# Side-chain choices in a minibinder for a Lactobacillus Abi family protein

The target is an Abi family protein from Lactobacillus, possibly a single domain of it: MEHHLSYEEQLLFFKERGMQGIEPDTADFEKQLNTLKIIGYYKLKQYSYTFWNRKSLKYEEIQFNDLVKRYYRDQQLKQEIFQAIGDIETALNNEISYILGKKDPYLYLDFKHGVKVKGEINI

The starting binder has 70 residues: SELLEILRDLQDEAEALERRIQREFEENNVSDATREEIESEVDSLKAYLADEVEKEEAKERRRERRRRRR

Co-folded model of the target and the binder:
Amino acid sequence: MEHHLSYEEQLLFFKERGMQGIEPDTADFEKQLNTLKIIGYYKLKQYSYTFWNRKSLKYEEIQFNDLVKRYYRDQQLKQEIFQAIGDIETALNNEISYILGKKDPYLYLDFKHGVKVKGEINI
Amino acid sequence: SELLEILRDLQDEAEALERRIQREFEENNVSDATREEIESEVDSLKAYLADEVEKEEAKERRRERRRRRR
Repeated sequence: MEHHLSYEEQLLFFKERGMQGIEPDTADFEKQLNTLKIIGYYKLKQYSYTFWNRKSLKYEEIQFNDLVKRYYRDQQLKQEIFQAIGDIETALNNEISYILGKKDPYLYLDFKHGVKVKGEINI
Repeated sequence: SELLEILRDLQDEAEALERRIQREFEENNVSDATREEIESEVDSLKAYLADEVEKEEAKERRRERRRRRR
């Protein structure tokens, strides 16, 4: 259990556990500290699980900068896919409103679980 | 009904999206963390559409029963 670690301590914790490409007193190290501030330690840890060896208690064959690239690539893909899901939900909301408007033009609808008449997506 | 047809078309779109997503996961070696997040959202969408289809099908069954004379 760790109550509070500085960003430097967090980054060195990855290094201590075998993550490659982390060298203090380099320009790259300062960029990595900024990355931790932006993404967060626990989010990067979540993305690192694939490289964790439970027997050795060390990371295997992973550079910190490559972990970061993987995170950002996945974020871009996730955003694209969530947009596609939102388009389906918007289409559903629009068609339901249209059909109900034909039957009762003064009817207002508010659907739970990601369909709203006002176009707000429930996430 | 018109609503049921739309709901089924949207189910087809959600299934197509799921197939596209699986291809993207394979082609991009997507992390398990990201796969879980995306799959959770897709599963939620599919479940919602399936529930709406069932509700509308039940309404049509009630309409069919009312058309019969008793």

Every structure and every effect on binding described here is a computer prediction, not a measurement.

## 1. What do Glu2→Trp and Thr34→Val do to the starting binder?

The pair is predicted to destabilize the complex severely. In the parent, meaning the best design so far, Glu2 in helix 1 forms a salt bridge with target Lys102, and Thr34 in helix 2 hydrogen-bonds to target Tyr47 and Asp74. Tryptophan has no charge and valine no hydroxyl, which may explain the result, but the variant cannot be placed reliably on the target. Neither mutation is kept.

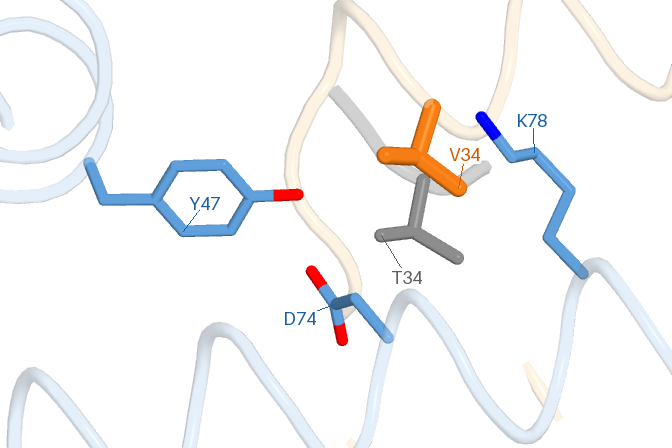
Thr34→Val beside target Tyr47, Asp74 and Lys78, with the old side chain gray, the new one orange and target residues blue. These views use one predicted model apiece and draw its polar contacts as dashes; the discussion ignores those that don't recur across predictions.

## 2. How does the binder fare with Asn28→Asp and Glu41→Arg?

These mutations are predicted to impair binding, so the parent stays. Asn28, at the end of helix 1, makes a backbone hydrogen bond with target Arg73, whereas aspartate finds no lasting partner. In helix 2, Arg41 still lies against target Phe82, reaches Ile85 and pairs with Glu89. An added salt bridge does not guarantee a better design.

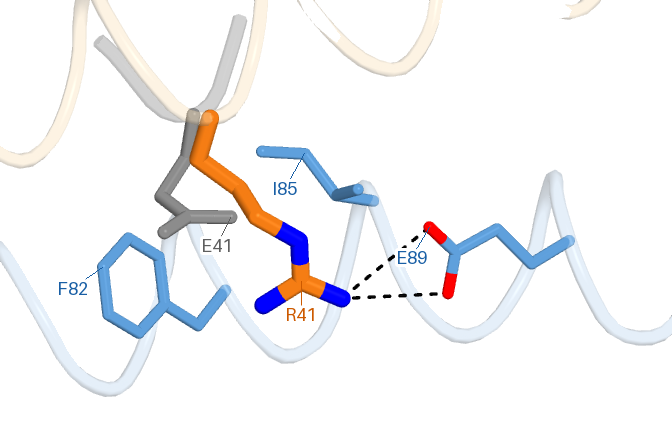
Glu41→Arg with target Phe82, Ile85 and Glu89.

## 3. What follows from Leu17→Glu and Asn29→Glu?

Predicted binding is about the same, and the parent is retained. In helix 1, residue 17 stays on target Ala84 but trades Ile85 for Ile88. In the loop, residue 29 exchanges a backbone hydrogen bond to target Arg73 for a salt bridge with Arg70. That pairing may offset the cost of putting a charge on a nonpolar surface.

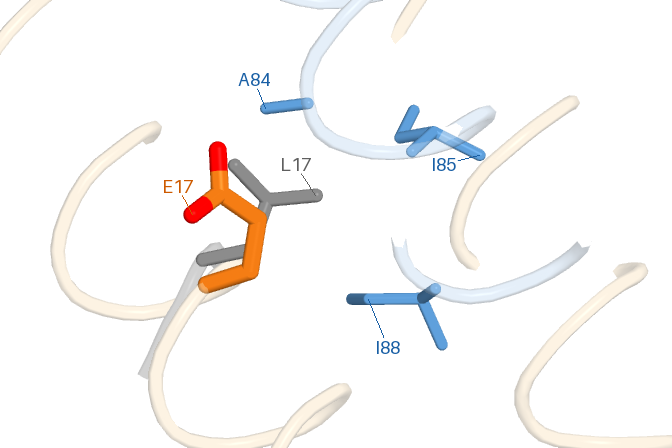
Leu17→Glu with target Ala84, Ile85 and Ile88.

## 4. What is the effect of Ser31→Asp and Val42→Ile?

This combination is predicted to stabilize the complex and becomes the parent. In the loop, Asp31 preserves the packing on target Tyr47 and the backbone hydrogen bond to Asp74, although Asp74 loses its other hydrogen bonds to binder residues 31 and 34. In helix 2, Ile42 rests against target Ile85, which valine only grazes. The extra carbon plausibly fills a gap, but neither mutation is tested alone.

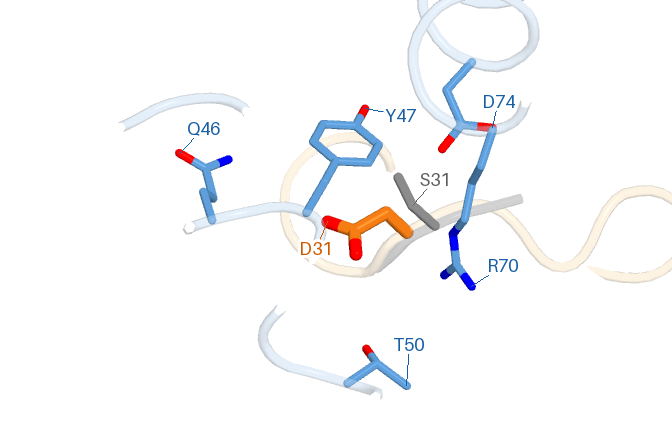
Ser31→Asp with target Gln46, Tyr47 and Asp74.

## 5. What happens with Leu17→Arg and Glu41→Arg?

The two arginines are predicted to impair binding greatly and are dropped. The parent's Leu17 covers target Ala84 and Ile85, while its Glu41 lies on target Phe82. Long, positively charged side chains may suit this hydrophobic patch poorly, though the variant has no dependable bound structure to confirm it.

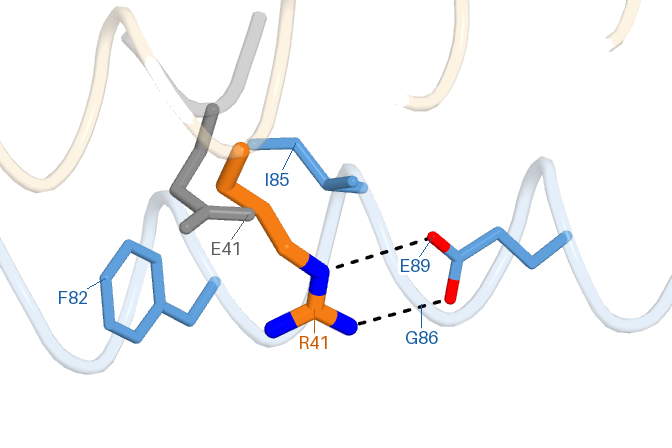
Glu41→Arg near target Phe82, Ile85 and Glu89.

## 6. How do Asn28→Ser and Asp31→Tyr affect the complex?

They are predicted to destabilize it, and the parent stands. Binder Tyr31 retains the contacts with target Tyr47 and Asp74 and adds packing on Arg70. The shorter Ser28, however, gives up both the packing and the backbone hydrogen bond with target Arg73. That loss may outweigh anything the ring offers.

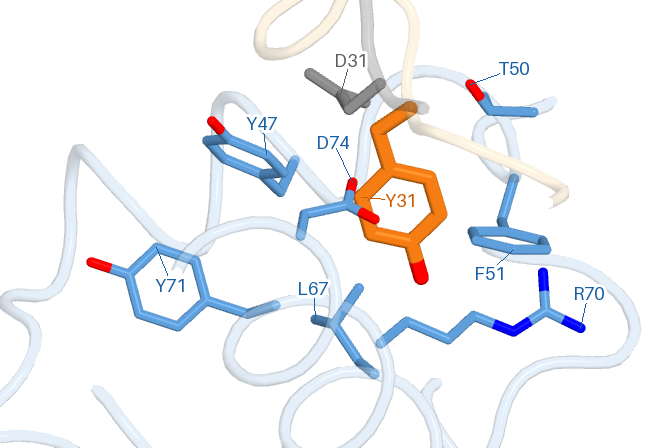
Asp31→Tyr with target Tyr47, Arg70 and Asp74.

## 7. What comes of Ala33→Gly and Thr34→Ile?

The pair is predicted to leave binding essentially unchanged and is not adopted. Early in helix 2, glycine removes alanine's faint contact with target Gln46. Ile34 lies against target Lys78 as threonine does, but has no hydroxyl for the hydrogen bond to Tyr47.

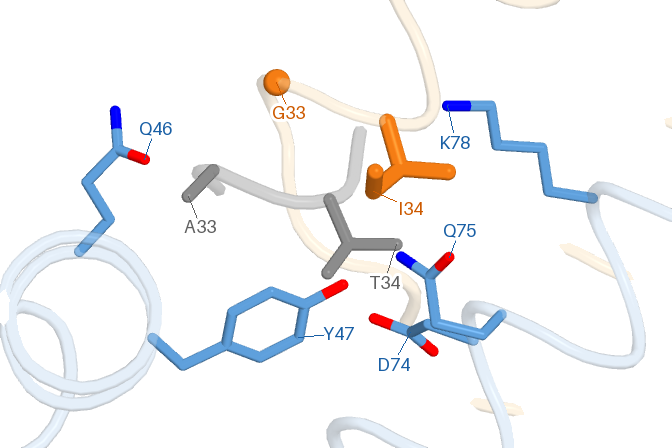
Thr34→Ile and Ala33→Gly with target Gln46, Tyr47 and Lys78.

## 8. What does Ala33→Gly do alone?

By itself, it is predicted to improve binding, giving a new parent. The contacts do not explain why: glycine, like alanine, only brushes target Gln46, and binder Glu37 loses its packing on target Lys78. Comparison with variant 7 suggests that isoleucine at binder position 34 cancels the benefit, perhaps by removing the hydrogen bond to target Tyr47.

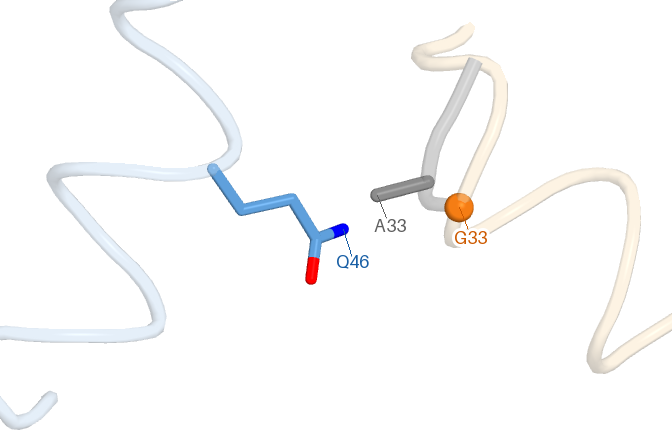
Ala33→Gly beside target Gln46.

## 9. How do Asn28→Ser and Glu41→Arg act together?

A large destabilization of the complex is predicted, so both are discarded. Binder Arg41 leaves target Phe82 for Ile85 and a salt bridge with Glu89, while binder Ser28 loses the backbone hydrogen bond to target Arg73. The binder shifts, and its Asp31 lets go of target Gln46, Tyr47 and Asp74. Unseating the loop probably costs more than the new bridge returns.

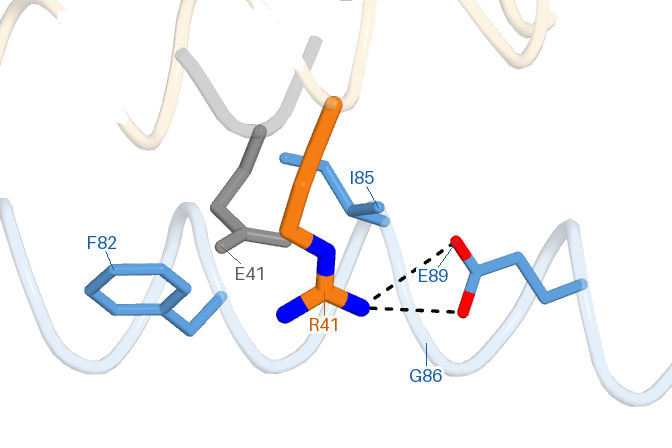
Glu41→Arg alongside target Phe82, Ile85 and Glu89.

## 10. What changes with Leu17→Met and Arg63→Trp?

These mutations are predicted to impair binding sharply and are not kept. Binder Met17 meets target Ile85 and Ile88 but leaves Ala84. Position 63, late in helix 2, has no persistent target contact with either side chain. The binder settles differently, separating its Leu10 from target Ile88 and Ala91 and its Ile42 from target Ile85, which may account for the loss.

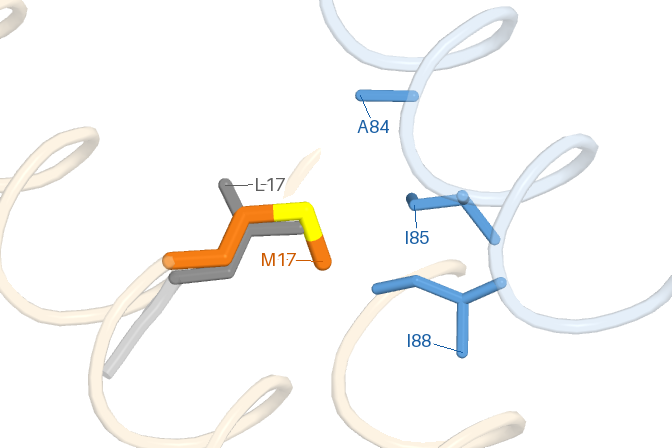
Leu17→Met with target Ala84, Ile85 and Ile88, the parent overlaid on the new pose.

## 11. What results from Leu7→Gly and Thr34→Leu?

The pair is predicted to destabilize the complex, leaving the parent in place. Binder position 7 only skims target Leu92 before and after, but a flexible glycine may weaken helix 1. Binder Leu34 presses on target Asp74 and Lys78 without threonine's hydrogen bond to Tyr47. Either mutation could be responsible.

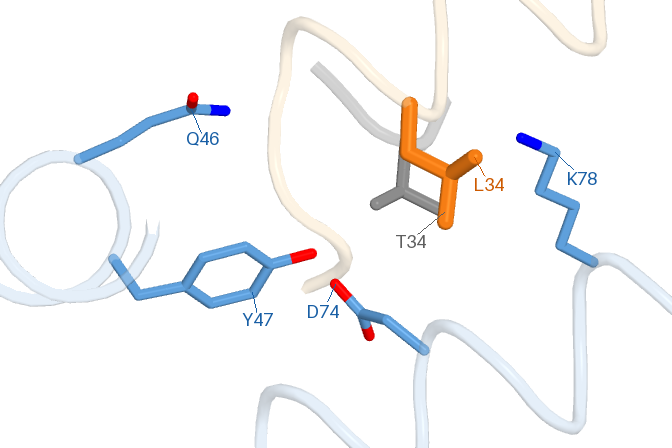
Thr34→Leu with target Tyr47, Asp74 and Lys78.

## 12. How does the binder respond to Leu10→Tyr and Glu24→Lys?

These helix 1 mutations are predicted to improve binding, and both join the parent. Tyr10 keeps leucine's contacts with target Ala91 and Leu92, leaves Ile88, and gains packing and a hydrogen bond with Glu95. A hydroxyl-tipped ring seems suited to this border between nonpolar and charged surface. Binder Lys24 lies on target Leu77 as glutamate does, and its share of the gain cannot be separated out.

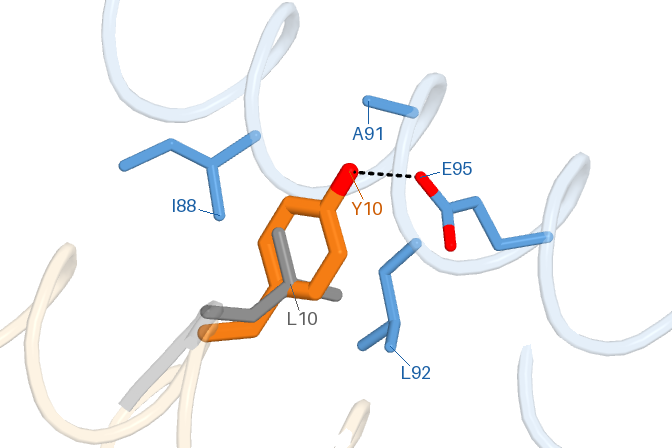
Leu10→Tyr with target Ile88, Ala91, Leu92 and Glu95.

## 13. What do Glu13→Met and Asn29→Tyr bring?

They are predicted to destabilize the complex strongly and are set aside. Both positions go from glancing contact to real packing: Met13 in helix 1 on target Ile88, and Tyr29 in the loop on target Thr50. Yet binder Asn28 loses its backbone hydrogen bond to target Arg73, and binder Glu37 its salt bridge with target Lys43. Those polar links may matter more than the added packing.

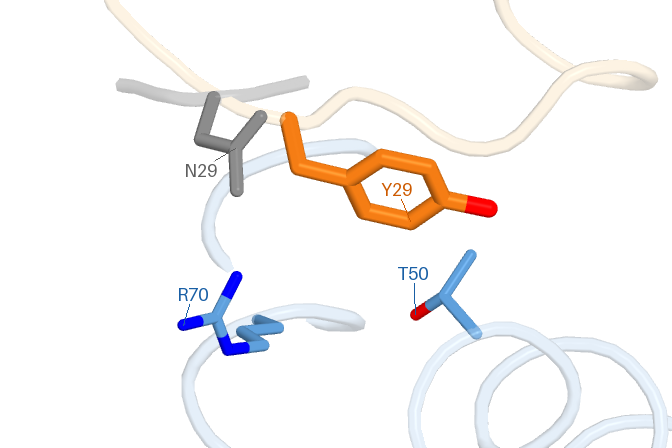
Asn29→Tyr with target Thr50 and Arg70.

## 14. What does Val30→Arg do in the loop?

This single mutation is predicted to impair binding severely, so valine stays. Val30 sits against target Asp74, whereas arginine brings its positive charge near target Arg70. Repulsion plausibly drives the accompanying shift of the binder, which breaks the links from its Asn28, Asp31 and Glu37 to target Arg73, Gln46 and Lys43, respectively.

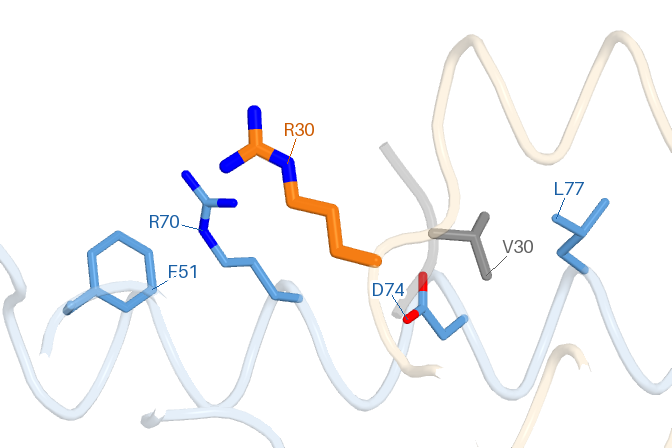
Val30→Arg with target Arg70, Asp74 and Leu77.

## 15. How does Tyr48→Phe compare with the parent?

Little change in binding is predicted, and tyrosine is retained. Either ring in helix 2 covers target Leu92, with phenylalanine touching target Leu109 and Phe111 instead of His113. The hydroxyl appears dispensable here.

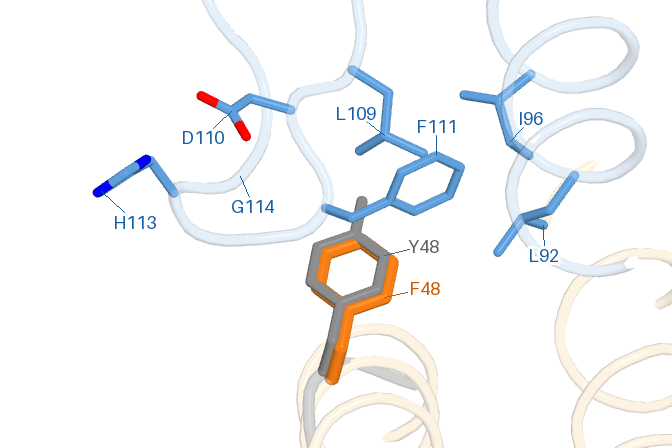
Tyr48→Phe with target Leu92, Leu109, Phe111 and His113.

## 16. What happens with Glu37→Asp and Leu45→Gly?

Shortening these helix 2 side chains is predicted to destabilize the complex greatly, and the parent remains. Asp37 still pairs with target Lys78 but no longer reaches Lys43. Gly45 gives up leucine's contact with target Ile88 and may loosen the helix. Binder Leu17, Ile38 and Ile42 also lose packing, suggesting that the disruption spreads through the hydrophobic core of the interface.

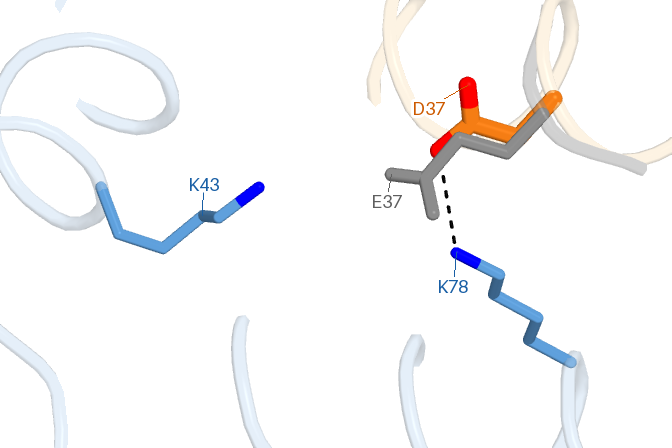
Glu37→Asp with target Lys43 and Lys78.

## 17. What is the outcome of Ile21→Trp and Ile42→Val?

Binding is predicted to be heavily impaired, so neither is carried forward. In helix 1, Trp21 contacts target Ile81 as isoleucine does, gaining no new partner for its bulk. Binder Val42 hardly reaches target Ile85, and binder Ile38 comes off target Phe82. Poorer hydrophobic fit is a likely cause, despite a new salt bridge from binder Lys24 to target Glu80.

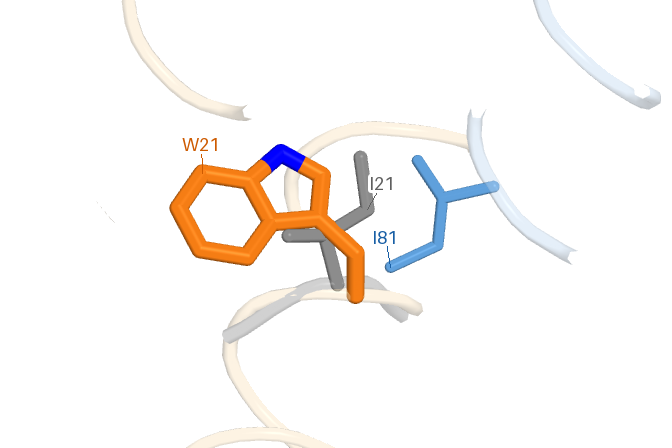
Ile21→Trp beside target Ile81.

## 18. How does Val30→Pro affect binding?

It is predicted to be roughly neutral, and the parent is kept. This loop residue moves its contact from target Asp74 to Leu77. Binder Glu37 loses its bridge to target Lys43, perhaps balanced by new polar links from binder Lys24 and Thr34 to target Glu80 and Asp74, respectively. Like valine, proline is compact and uncharged, which may be why it is tolerated.

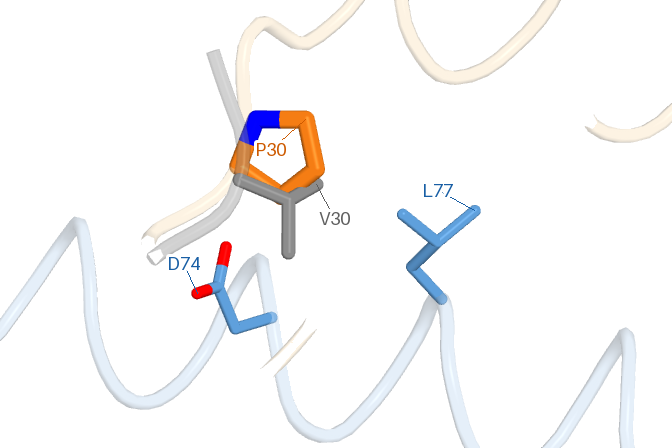
Val30→Pro with target Asp74 and Leu77.

## The final design and what the target wants

The best design is variant 12, which carries Leu10→Tyr, Glu24→Lys, Ser31→Asp, Ala33→Gly and Val42→Ile. It is predicted to bind far better than the starting binder, with a confidently modelled interface.

Its sequence is: SELLEILRDYQDEAEALERRIQRKFEENNVDDGTREEIESEIDSLKAYLADEVEKEEAKERRRERRRRRR

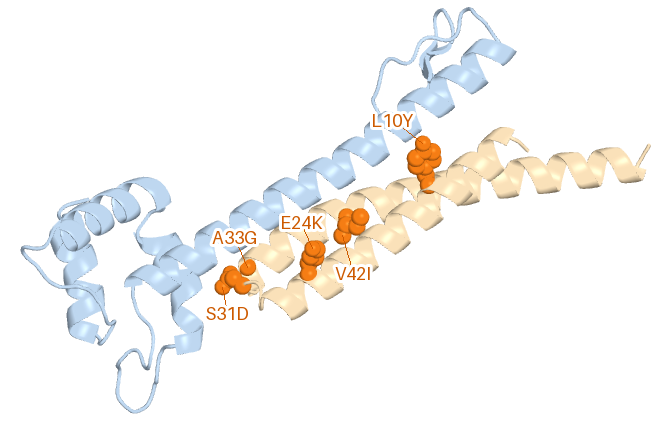
The final complex, with the target pale blue, the binder pale orange and side chains that differ from the start as orange spheres.

The predictions favor a hydrophobic face spanning both binder helices. Aliphatic Leu17, Ile21, Ile38, Ile42, Leu45 and Leu49 cover the target's strip of Ile81, Phe82, Ile85, Ile88 and Leu92, and either tyrosine or phenylalanine serves at binder position 48. At the margins, binder Tyr10 hydrogen-bonds to target Glu95, and binder Glu2 pairs with target Lys102.

Around the binder's loop, the predictions favor an intact polar network: Asn28 with target Arg73, Asp31 with target Gln46 and Asp74, the Thr34 hydroxyl with target Tyr47, and Glu37 spanning target Lys43 and Lys78. They also favor a compact, uncharged residue at binder position 30 and glycine at 33.

The clearest thing to avoid in the binder is arginine at 30. Paired mutations argue, less directly, against replacing Asn28, placing arginine at 17 or 41, enlarging Ile21, and trimming Glu37, Ile42 or Leu45. New contacts tend to bring no predicted benefit when the loop or the hydrophobic face loses its hold.